# Fitting an antibody to a helical site on a phasin

A helical surface that mixes nonpolar and charged side chains poses a chemical problem: a binder must cover the greasy patches without stranding polar groups away from water. Here that surface belongs to a phasin family protein from Pseudomonas, and the binder is an antibody Fv. Every structure and binding outcome below is computed rather than measured.

Target: MTTDRLSLLQFEHLSLRPAAASQFALSLTALEQLSLPERYAVRAAQYLGDMAEAENRQQLAVAKEQSIGFSQGLLTAAVFENTLAKKLDEVFDDAFTRAQAQLPQ

Starting binder: VH: QVQLVQSGAEVKKPGSSVKVSCKASGGSIEYYIIHWVRQAPGQGLEYLGYIFTLEDSINYNEKFKGRVTITADKSTSTAYMELSSLRSEDTAVYYCARRGPERGSGPMGYWGQGTMVTVSS VL: DVVMTQSPLSLPVTLGQPASISCRSSQSLLYYDGNTYLYWFQQRPGQSPRRLIYKVSNLDSGVPDRFSGSGSGTDFTLKISRVEAEDVGVYYCMQALYLPYTFGQGTKLEIK

Co-folded model of the target and the binder:
């Protein structure tokens, strides 16, 4: 129950298709294992939701670029150490790959 | 368009329990948070809790903890709310609700028609 | 629990005139994502509630543009620019940032 607010806000406020919802749930679980402070976790979760909901490669690319900027900004500002930023990037990369596989060719 | 269709009105005696159903037409409930809200006659709206089966997540308003049980059956696309140890003050219309179709719009975009539960001796 | 306080609780309005309903929350509804989780509902006599506005100022599909919402933090307003007969009913604000979700007491709008 400790992550109920993050999960509730994301699933309630994103318009996820059934397949996208299942993929987003995987990404959210991976994100939660990083134990990020809530203010950063909520923003990261938004990018993961945007990737899951992307309907075309342009939308997916925008979400991916935003996630890169987010993780690099936190690293640059010394909010995260390099190891945590890399783990966060892996969560984003995995979500991107899953979303890309579901898009029309 | 999704419709939430609730079970019919009930008349109950104090001390008994009631189980209200909420069926989602044309789709699964698995991927949506189903909220429950009640309204006593002439009164305002009161939140009871939710169920979200995709994440195995259930929450109850602490005011009702121990008396309310929220469940779901994915195979029939139906959510249930059961209230036990009924009192006269539990007389109310009980609603289910879920999010609408628009991204970012949030909870309670679709409402069931309501189920009147009357508790009297 | 977050307390939602509406005013007025009773709002008689002359047809064609504007109406304004205030809602105040006991805590800020602004979250880290930049969203403010304040919602407005209309309940016509004998009907289920209908969401009018989500996240302070966004109109739901099918809601007439004479309805508008504004506010920030803890103070919010629902406005109807010209009240029509079909607007009769009770209006509720709700916060959806903290569990349990909580509603204002309701504002009963009537044509005088």
């Amino acid at each position: 129950m400790t992550t109920d607010r993050l999960s509730l806000l994301q699933f309630e406020h994103l318009s996820l298709r059934p397949a996208a919802a299942s993929q987003f749930a995987l990404s959210l679980t991976a994100l939660e294992q990083l134990s990020l402070p809530e203010r950063y976790a909520v923003r990261a979760a938004q990018y993961l939701g945007d990737m899951a909901e992307a309907e075309n490669r342009q939308q997916l690319a925008v979400a991916k670029e935003q996630s890169i900027g987010f993780s690099q900004g936190l690293l640059t500002a010394a909010v995260f150490e390099n190891t945590l930023a890399k783990k966060l990037d892996e969560v984003f990369d995995d979500a991107f790959t899953r979303a890309q596989a579901q898009l029309p060719q | 368009q999704v419709q939430l269709v609730q079970s019919g009105a009930e008349v109950k005696k104090p001390g008994s329990s009631v189980k209200v159903s909420c069926k989602a037409s044309g789709g699964s409930i698995e991927y949506y948070i189903i909220h429950w809200v009640r309204q006593a006659p002439g009164q305002g709206l009161e939140y009871l809790g939710y169920i979200f089966t995709l994440e195995d997540s259930i929450n109850y308003n602490e005011k009702f903890k121990g008396r309310v049980t929220i469940t779901a059956d994915k195979s029939t696309s139906t959510a249930y709310m059961e209230l036990s140890s009924l009192r006269s003050e539990d007389t109310a219309v009980y609603y289910c609700a879920r999010r609408g179709p628009e991204r970012g719009s949030g909870p309670m975009g679709y409402w069931g028609q309501g189920t009147m539960v009357t508790v009297s001796s | 629990d977050v307390v939602m306080t509406q005013s007025p609780l009773s709002l008689p309005v002359t047809l064609g005139q504007p109406a304004s309903i205030s809602c105040r929350s006991s805590q800020s509804l602004l979250y880290y994502d930049g969203n403010t989780y304040l919602y407005w509902f209309q309940q016509r006599p004998g009907q289920s509630p209908r969401r009018l506005i989500y996240k302070v100022s966004n109109l739901d599909s099918g809601v007439p543009d004479r309805f508008s919402g504004s506010g920030s933090g803890t103070d919010f307003t629902l406005k109807i620019s010209r009240v029509e007969a079909e607007d009769v009913g009770v209006y509720y604000c709700m916060q959806a940032l903290y569990l349990p979700y909580t509603f204002g007491q309701g504002t009963k709008l009537e044509i005088k």

Binder residues are marked HC (heavy chain) or LC (light chain), and unmarked residues are the target's. Numbering is sequential along each chain. The baseline is the best design so far.

## Trial 1: HC Leu54Met/Gly106Ile

HC Leu54, in CDR-H2, rests on target Phe11 and Ala21, while HC Gly106, in CDR-H3, grazes Glu12. Here Leu54Met/Gly106Ile is examined, and predicted binding is diminished. Methionine keeps the same partners and isoleucine only brushes Glu12 and His13, so the contacts neither explain the loss nor single out a mutation.

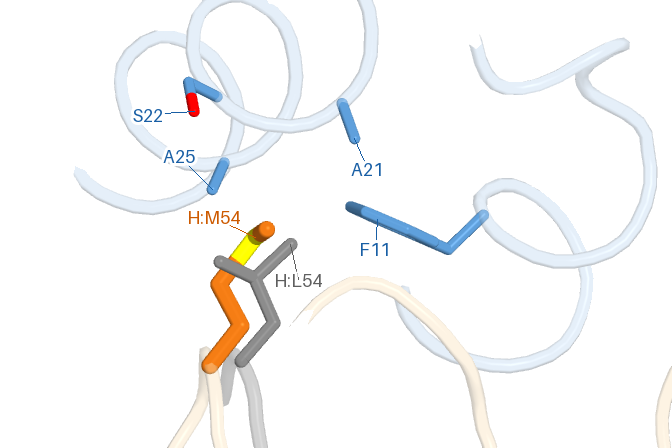
HC Leu54Met near target Phe11 and Ala21, with the old side chain gray, the new one orange and target residues blue. The close-ups each come from a single predicted structure, whose polar contacts are dashed; the description keeps to bonds found in a majority of the models.

## Trial 2: HC Glu55Phe

HC Glu55, in CDR-H2, lies against target Phe11. Following Glu55Phe, the target is expected to be bound about as well as by the baseline. The ring also reaches Ala25 and Leu28, but extra nonpolar contact alone seems insufficient here.

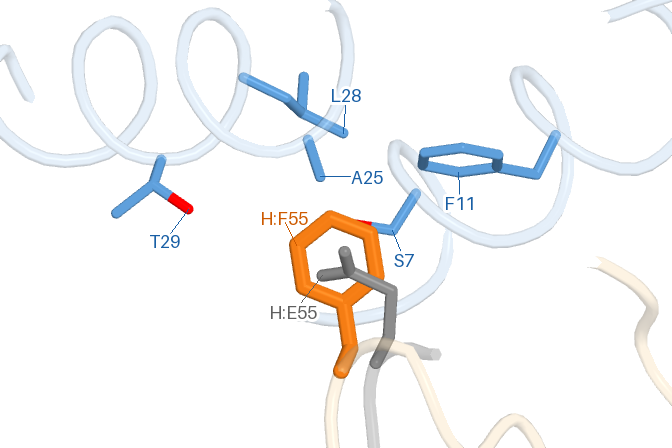
HC Glu55Phe near target Phe11, Ala25 and Leu28.

## Trial 3: LC Tyr101Ile

LC Tyr101, in CDR-L3, touches target Leu8. Were the binder to take on Tyr101Ile, predicted binding would hardly change. Isoleucine makes no stable contact, suggesting that this ring is dispensable.

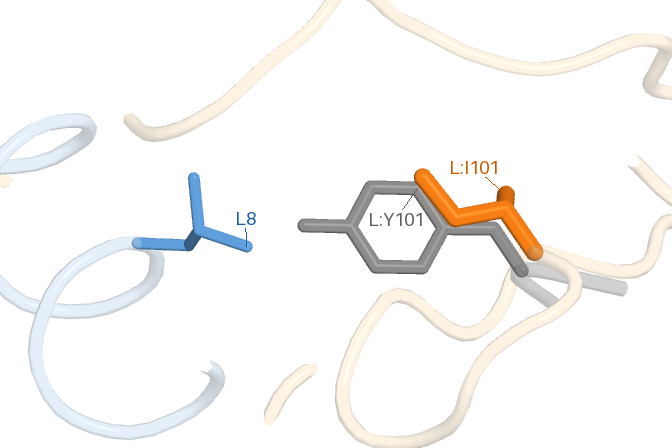
LC Tyr101Ile near target Leu8.

## Trial 4: HC Ile33Tyr

HC Ile33, in CDR-H1, sits against target Leu8 and Glu12. Summary for Ile33Tyr: a predicted improvement, and the new baseline.

Tyrosine keeps both partners, adds Ser7 and Phe11, and hydrogen-bonds to Ser7 and the Leu8 backbone. Nearby, HC Glu55 gains a hydrogen bond to Ser7, while HC Tyr50 leaves Leu8. Tyrosine probably suits this mixed patch because its ring covers nonpolar surface while its hydroxyl satisfies polar groups.

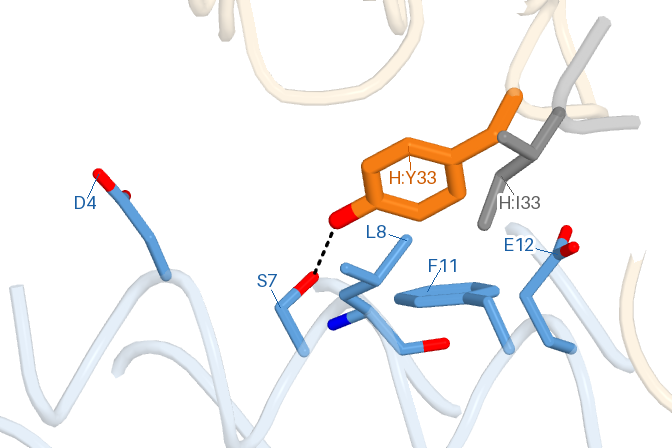
HC Ile33Tyr near target Ser7, Leu8, Phe11 and Glu12.

## Trial 5: HC Arg99Tyr

HC Arg99, in CDR-H3, leans on target Glu12 and hydrogen-bonds to the backbone of Phe11, Glu12 and Leu14. The computed verdict on Arg99Tyr: a greatly impaired binder.

Tyrosine still touches Glu12 but loses those bonds. Backbone carbonyls are often exposed where a helix ends, and arginine can donate to several at once, which a lone hydroxyl probably cannot match.

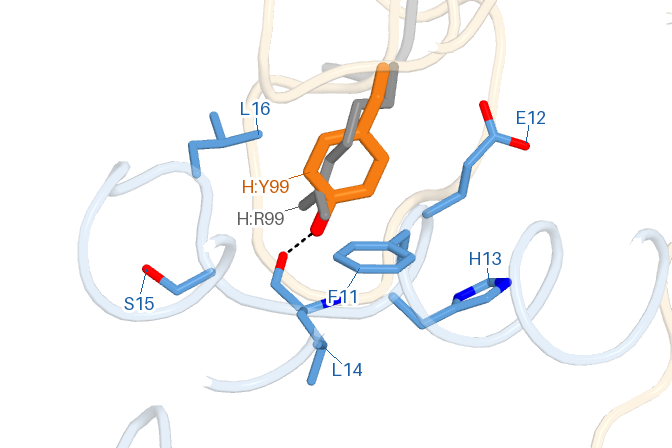
HC Arg99Tyr near target Phe11, Glu12 and Leu14.

## Trial 6: HC Tyr33Pro

HC Tyr33 spans target Ser7, Leu8, Phe11 and Glu12. Applied to this binder, Tyr33Pro is predicted to be detrimental. Proline retains only Leu8 and Glu12. Gains elsewhere, including a hydrogen bond from HC Tyr32 to the Leu16 backbone, apparently cannot replace the ring and hydroxyl.

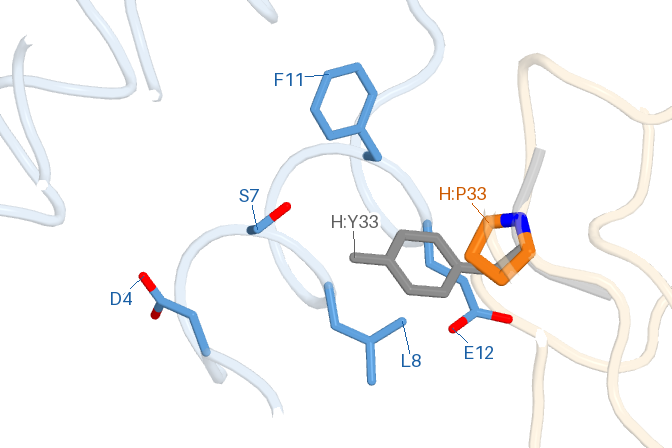
HC Tyr33Pro near target Ser7, Leu8, Phe11 and Glu12.

## Trial 7: HC Tyr33Ala

Here Tyr33Ala is examined, replacing the HC tyrosine bonded to target Ser7 and Leu8. Modelled binding is diminished. Alanine scarcely reaches Leu8 and Glu12, so it is probably too small for this patch, and its side chain cannot hydrogen-bond.

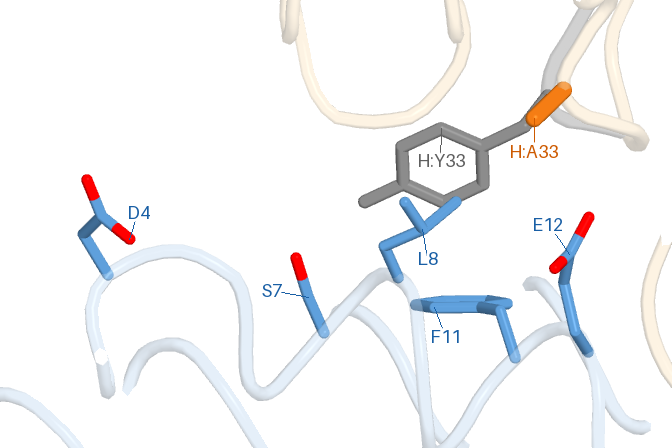
HC Tyr33Ala near target Ser7, Leu8, Phe11 and Glu12.

## Trial 8: HC Tyr33Ile/Arg99Pro

HC Tyr33 bonds to target Ser7 and Leu8, and HC Arg99 to the backbone around Glu12. Following Tyr33Ile/Arg99Pro, the target is expected to be bound worse than by the baseline. Isoleucine touches Leu8 and Glu12, while proline merely skims Glu12. Both sets of hydrogen bonds vanish, a likely cause, though their shares are not separated.

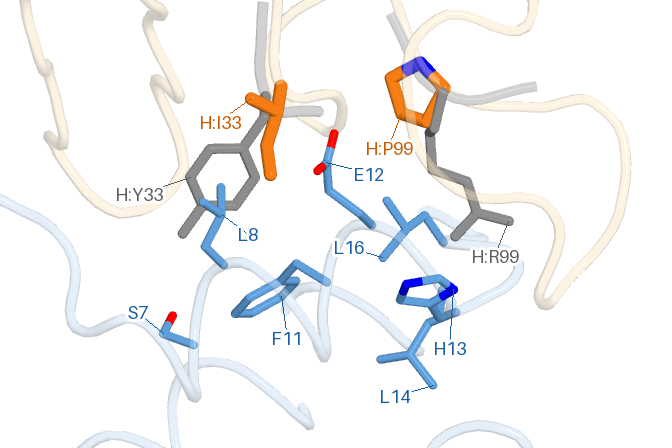
HC Tyr33Ile/Arg99Pro near target Ser7, Leu8, Glu12 and Leu14.

## Trial 9: LC Leu99Thr

LC Leu99, in CDR-L3, rests against target Leu8. Were the binder to take on Leu99Thr, computed binding would stay about the same. Threonine only grazes Leu8, so close packing from this position appears optional.

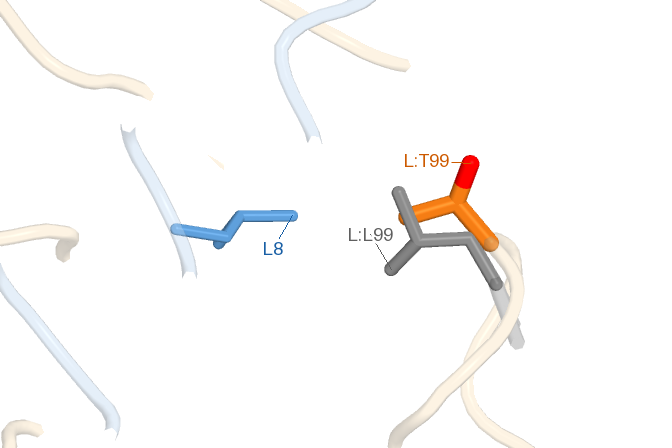
LC Leu99Thr near target Leu8.

## Trial 10: LC Tyr98Glu

LC Tyr98, in CDR-L3, brushes target Arg5. Summary for Tyr98Glu: a neutral change in predicted binding. Glutamate forms a salt bridge with Arg5, but the cost of drawing both charges from water may cancel their attraction.

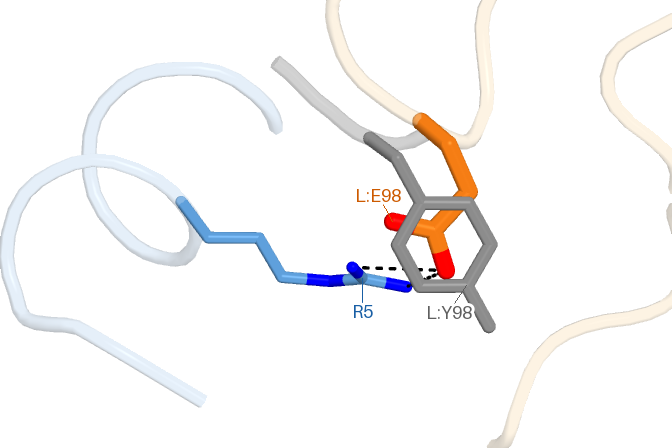
LC Tyr98Glu near target Arg5.

## Trial 11: LC Leu97Asp

LC Leu97, in CDR-L3, lightly touches target Arg5 and Leu9. The computed verdict on Leu97Asp: an impaired binder. The new residue's backbone hydrogen-bonds to Arg5, while HC Glu55 loses its packing against Phe11. A charge may unsettle this loop, though the contacts give no clear explanation.

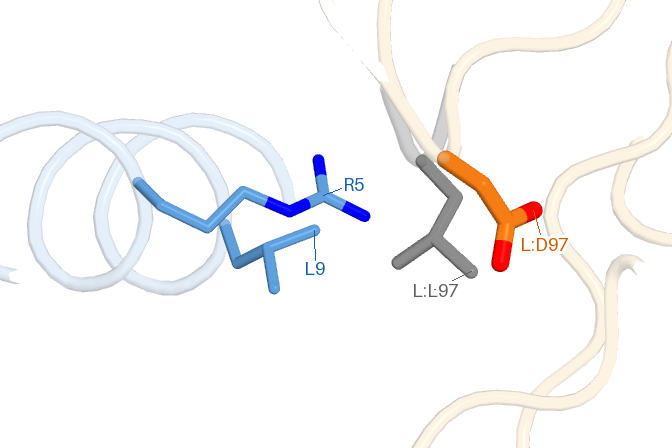
LC Leu97Asp near target Arg5 and Leu9.

## Trial 12: LC Asp33Arg

LC Asp33, in CDR-L1, makes glancing contact with target Val42, Arg43 and Gln46. Applied to this binder, Asp33Arg is predicted to be strongly detrimental. Arginine finds no stable partner. Losing such faint contacts hardly explains the drop, but the reversed charge may be repelled by target Arg39 and Arg43.

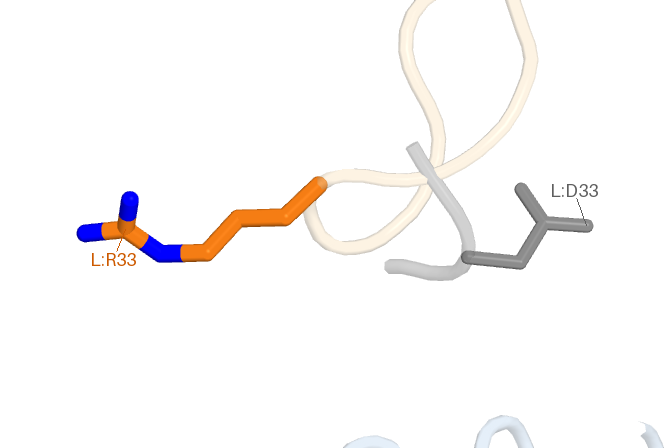
LC Asp33Arg, with the old binder laid onto the new pose and no target residue close enough to draw.

## Trial 13: LC Leu99Val/Tyr101Val

LC Leu99 and LC Tyr101 both touch target Leu8. Here Leu99Val/Tyr101Val is examined, and predicted binding is essentially unaffected. LC Val99 just reaches Leu8 and LC Val101 has no lasting contact, again suggesting that both positions tolerate smaller side chains.

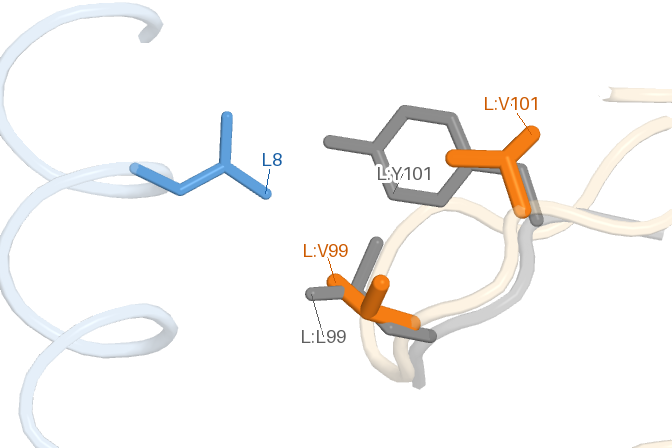
LC Leu99Val/Tyr101Val near target Leu8.

## Trial 14: LC Tyr32Thr

LC Tyr32, in CDR-L1, lies across target Glu38 and Arg39. Following Tyr32Thr, the target is expected to be bound worse than by the baseline. Threonine only skims Val42, and is probably too short to cover those long charged side chains as the ring does.

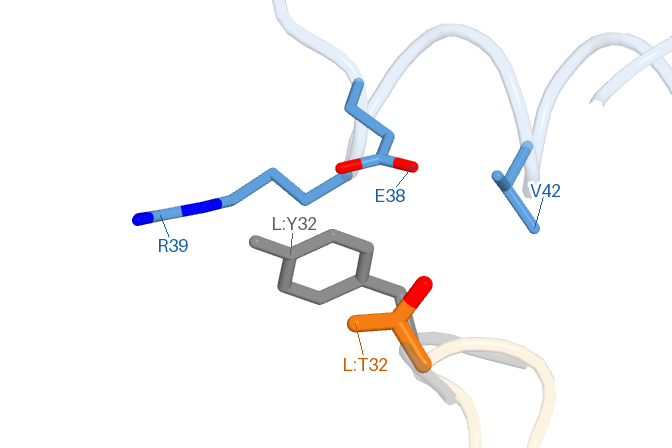
LC Tyr32Thr near target Glu38, Arg39 and Val42.

## Trial 15: HC His35Asn/Glu55Arg

HC His35, in CDR-H1, hydrogen-bonds to target Glu12, while HC Glu55 bonds to Ser7 and touches Phe11. Were the binder to take on His35Asn/Glu55Arg, predicted binding would improve, so this pair enters the baseline.

Asparagine preserves the Glu12 bond. Arginine keeps Ser7 and Phe11, lies along Ala25 and Leu28, hydrogen-bonds to Thr29 and forms a salt bridge with Glu32. These additions are suggestive, but this trial alone cannot assign credit.

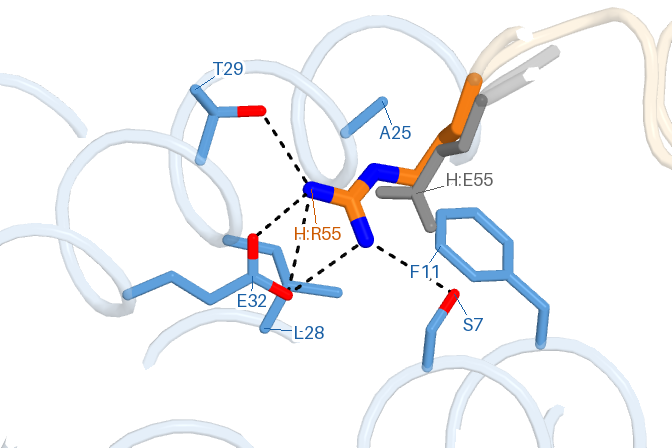
HC Glu55Arg near target Ser7, Phe11, Ala25, Leu28, Thr29 and Glu32.

## Trial 16: HC Asn35His

HC Asn35 hydrogen-bonds to target Glu12. Summary for Asn35His: a predicted improvement, carried into the baseline. Histidine bonds to the same partner, so the contacts do not explain the preference.

This design differs from that of trial 4 only by HC Glu55Arg, isolating that mutation's benefit. Since phenylalanine reaches the same nonpolar patch without gain, albeit in an earlier baseline, arginine's charged tip probably makes the difference.

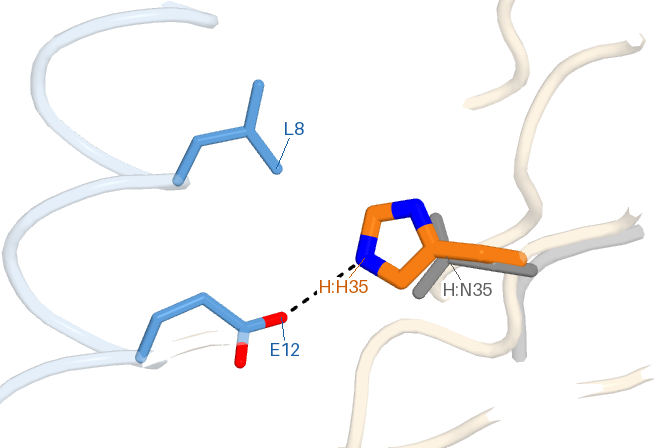
HC Asn35His near target Leu8 and Glu12.

## Trial 17: HC Tyr33Ile/Arg99Pro

With HC Arg55 present, HC Tyr33 still bonds to target Ser7 and Leu8, and HC Arg99 to the backbone around Glu12. The computed verdict on Tyr33Ile/Arg99Pro: a greatly impaired binder. Both replacements touch Glu12 and isoleucine also meets Leu8, but neither hydrogen-bonds to the target. HC Arg55 apparently cannot compensate.

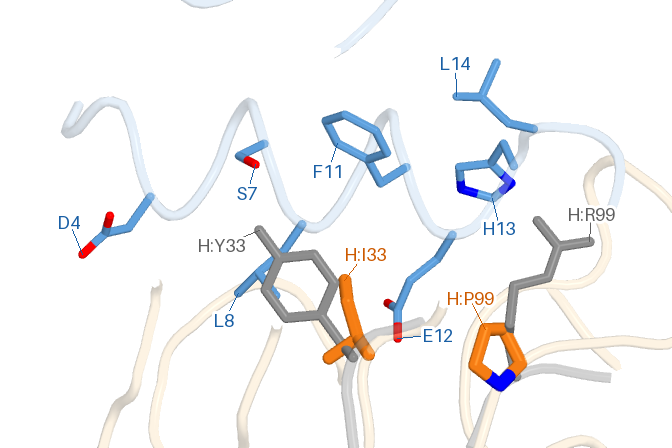
HC Tyr33Ile/Arg99Pro near target Ser7, Leu8, Phe11, Glu12 and Leu14.

## The resulting design

The best design is that of trial 16. It differs from the start by HC Ile33Tyr/Glu55Arg and is predicted to bind far better, with a confidently modelled interface.

Final binder: VH: QVQLVQSGAEVKKPGSSVKVSCKASGGSIEYYYIHWVRQAPGQGLEYLGYIFTLRDSINYNEKFKGRVTITADKSTSTAYMELSSLRSEDTAVYYCARRGPERGSGPMGYWGQGTMVTVSS VL: DVVMTQSPLSLPVTLGQPASISCRSSQSLLYYDGNTYLYWFQQRPGQSPRRLIYKVSNLDSGVPDRFSGSGSGTDFTLKISRVEAEDVGVYYCMQALYLPYTFGQGTKLEIK

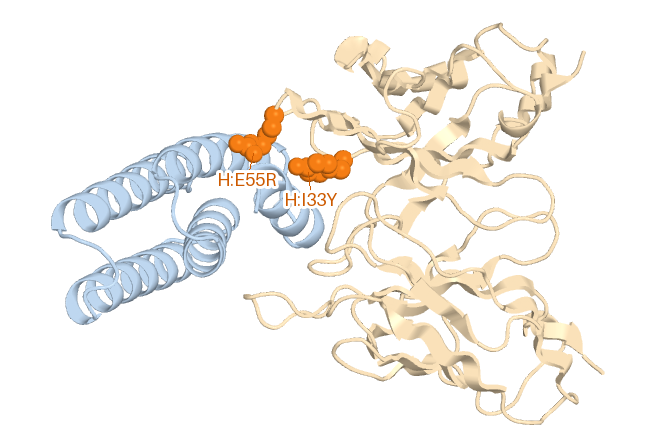
The final complex, with the target pale blue, the binder pale orange and the HC Ile33Tyr/Glu55Arg side chains as orange spheres.

## What this target wants

The predictions favor side chains that combine packing with polar bonds: tyrosine at HC 33 for target Ser7, Leu8 and Phe11, arginine at HC 55 reaching Thr29 and Glu32, and arginine at HC 99 for the backbone around Glu12. They also prefer histidine to asparagine at HC 35, and tyrosine's ring to threonine at LC 32.

They disfavor smaller nonpolar residues at HC 33, tyrosine at HC 99, arginine in place of LC Asp33, aspartate at LC 97 and the pair HC Leu54Met/Gly106Ile. LC 98, 99 and 101 tolerate the mutations tried, and an added contact, even a salt bridge, does not guarantee better predicted binding.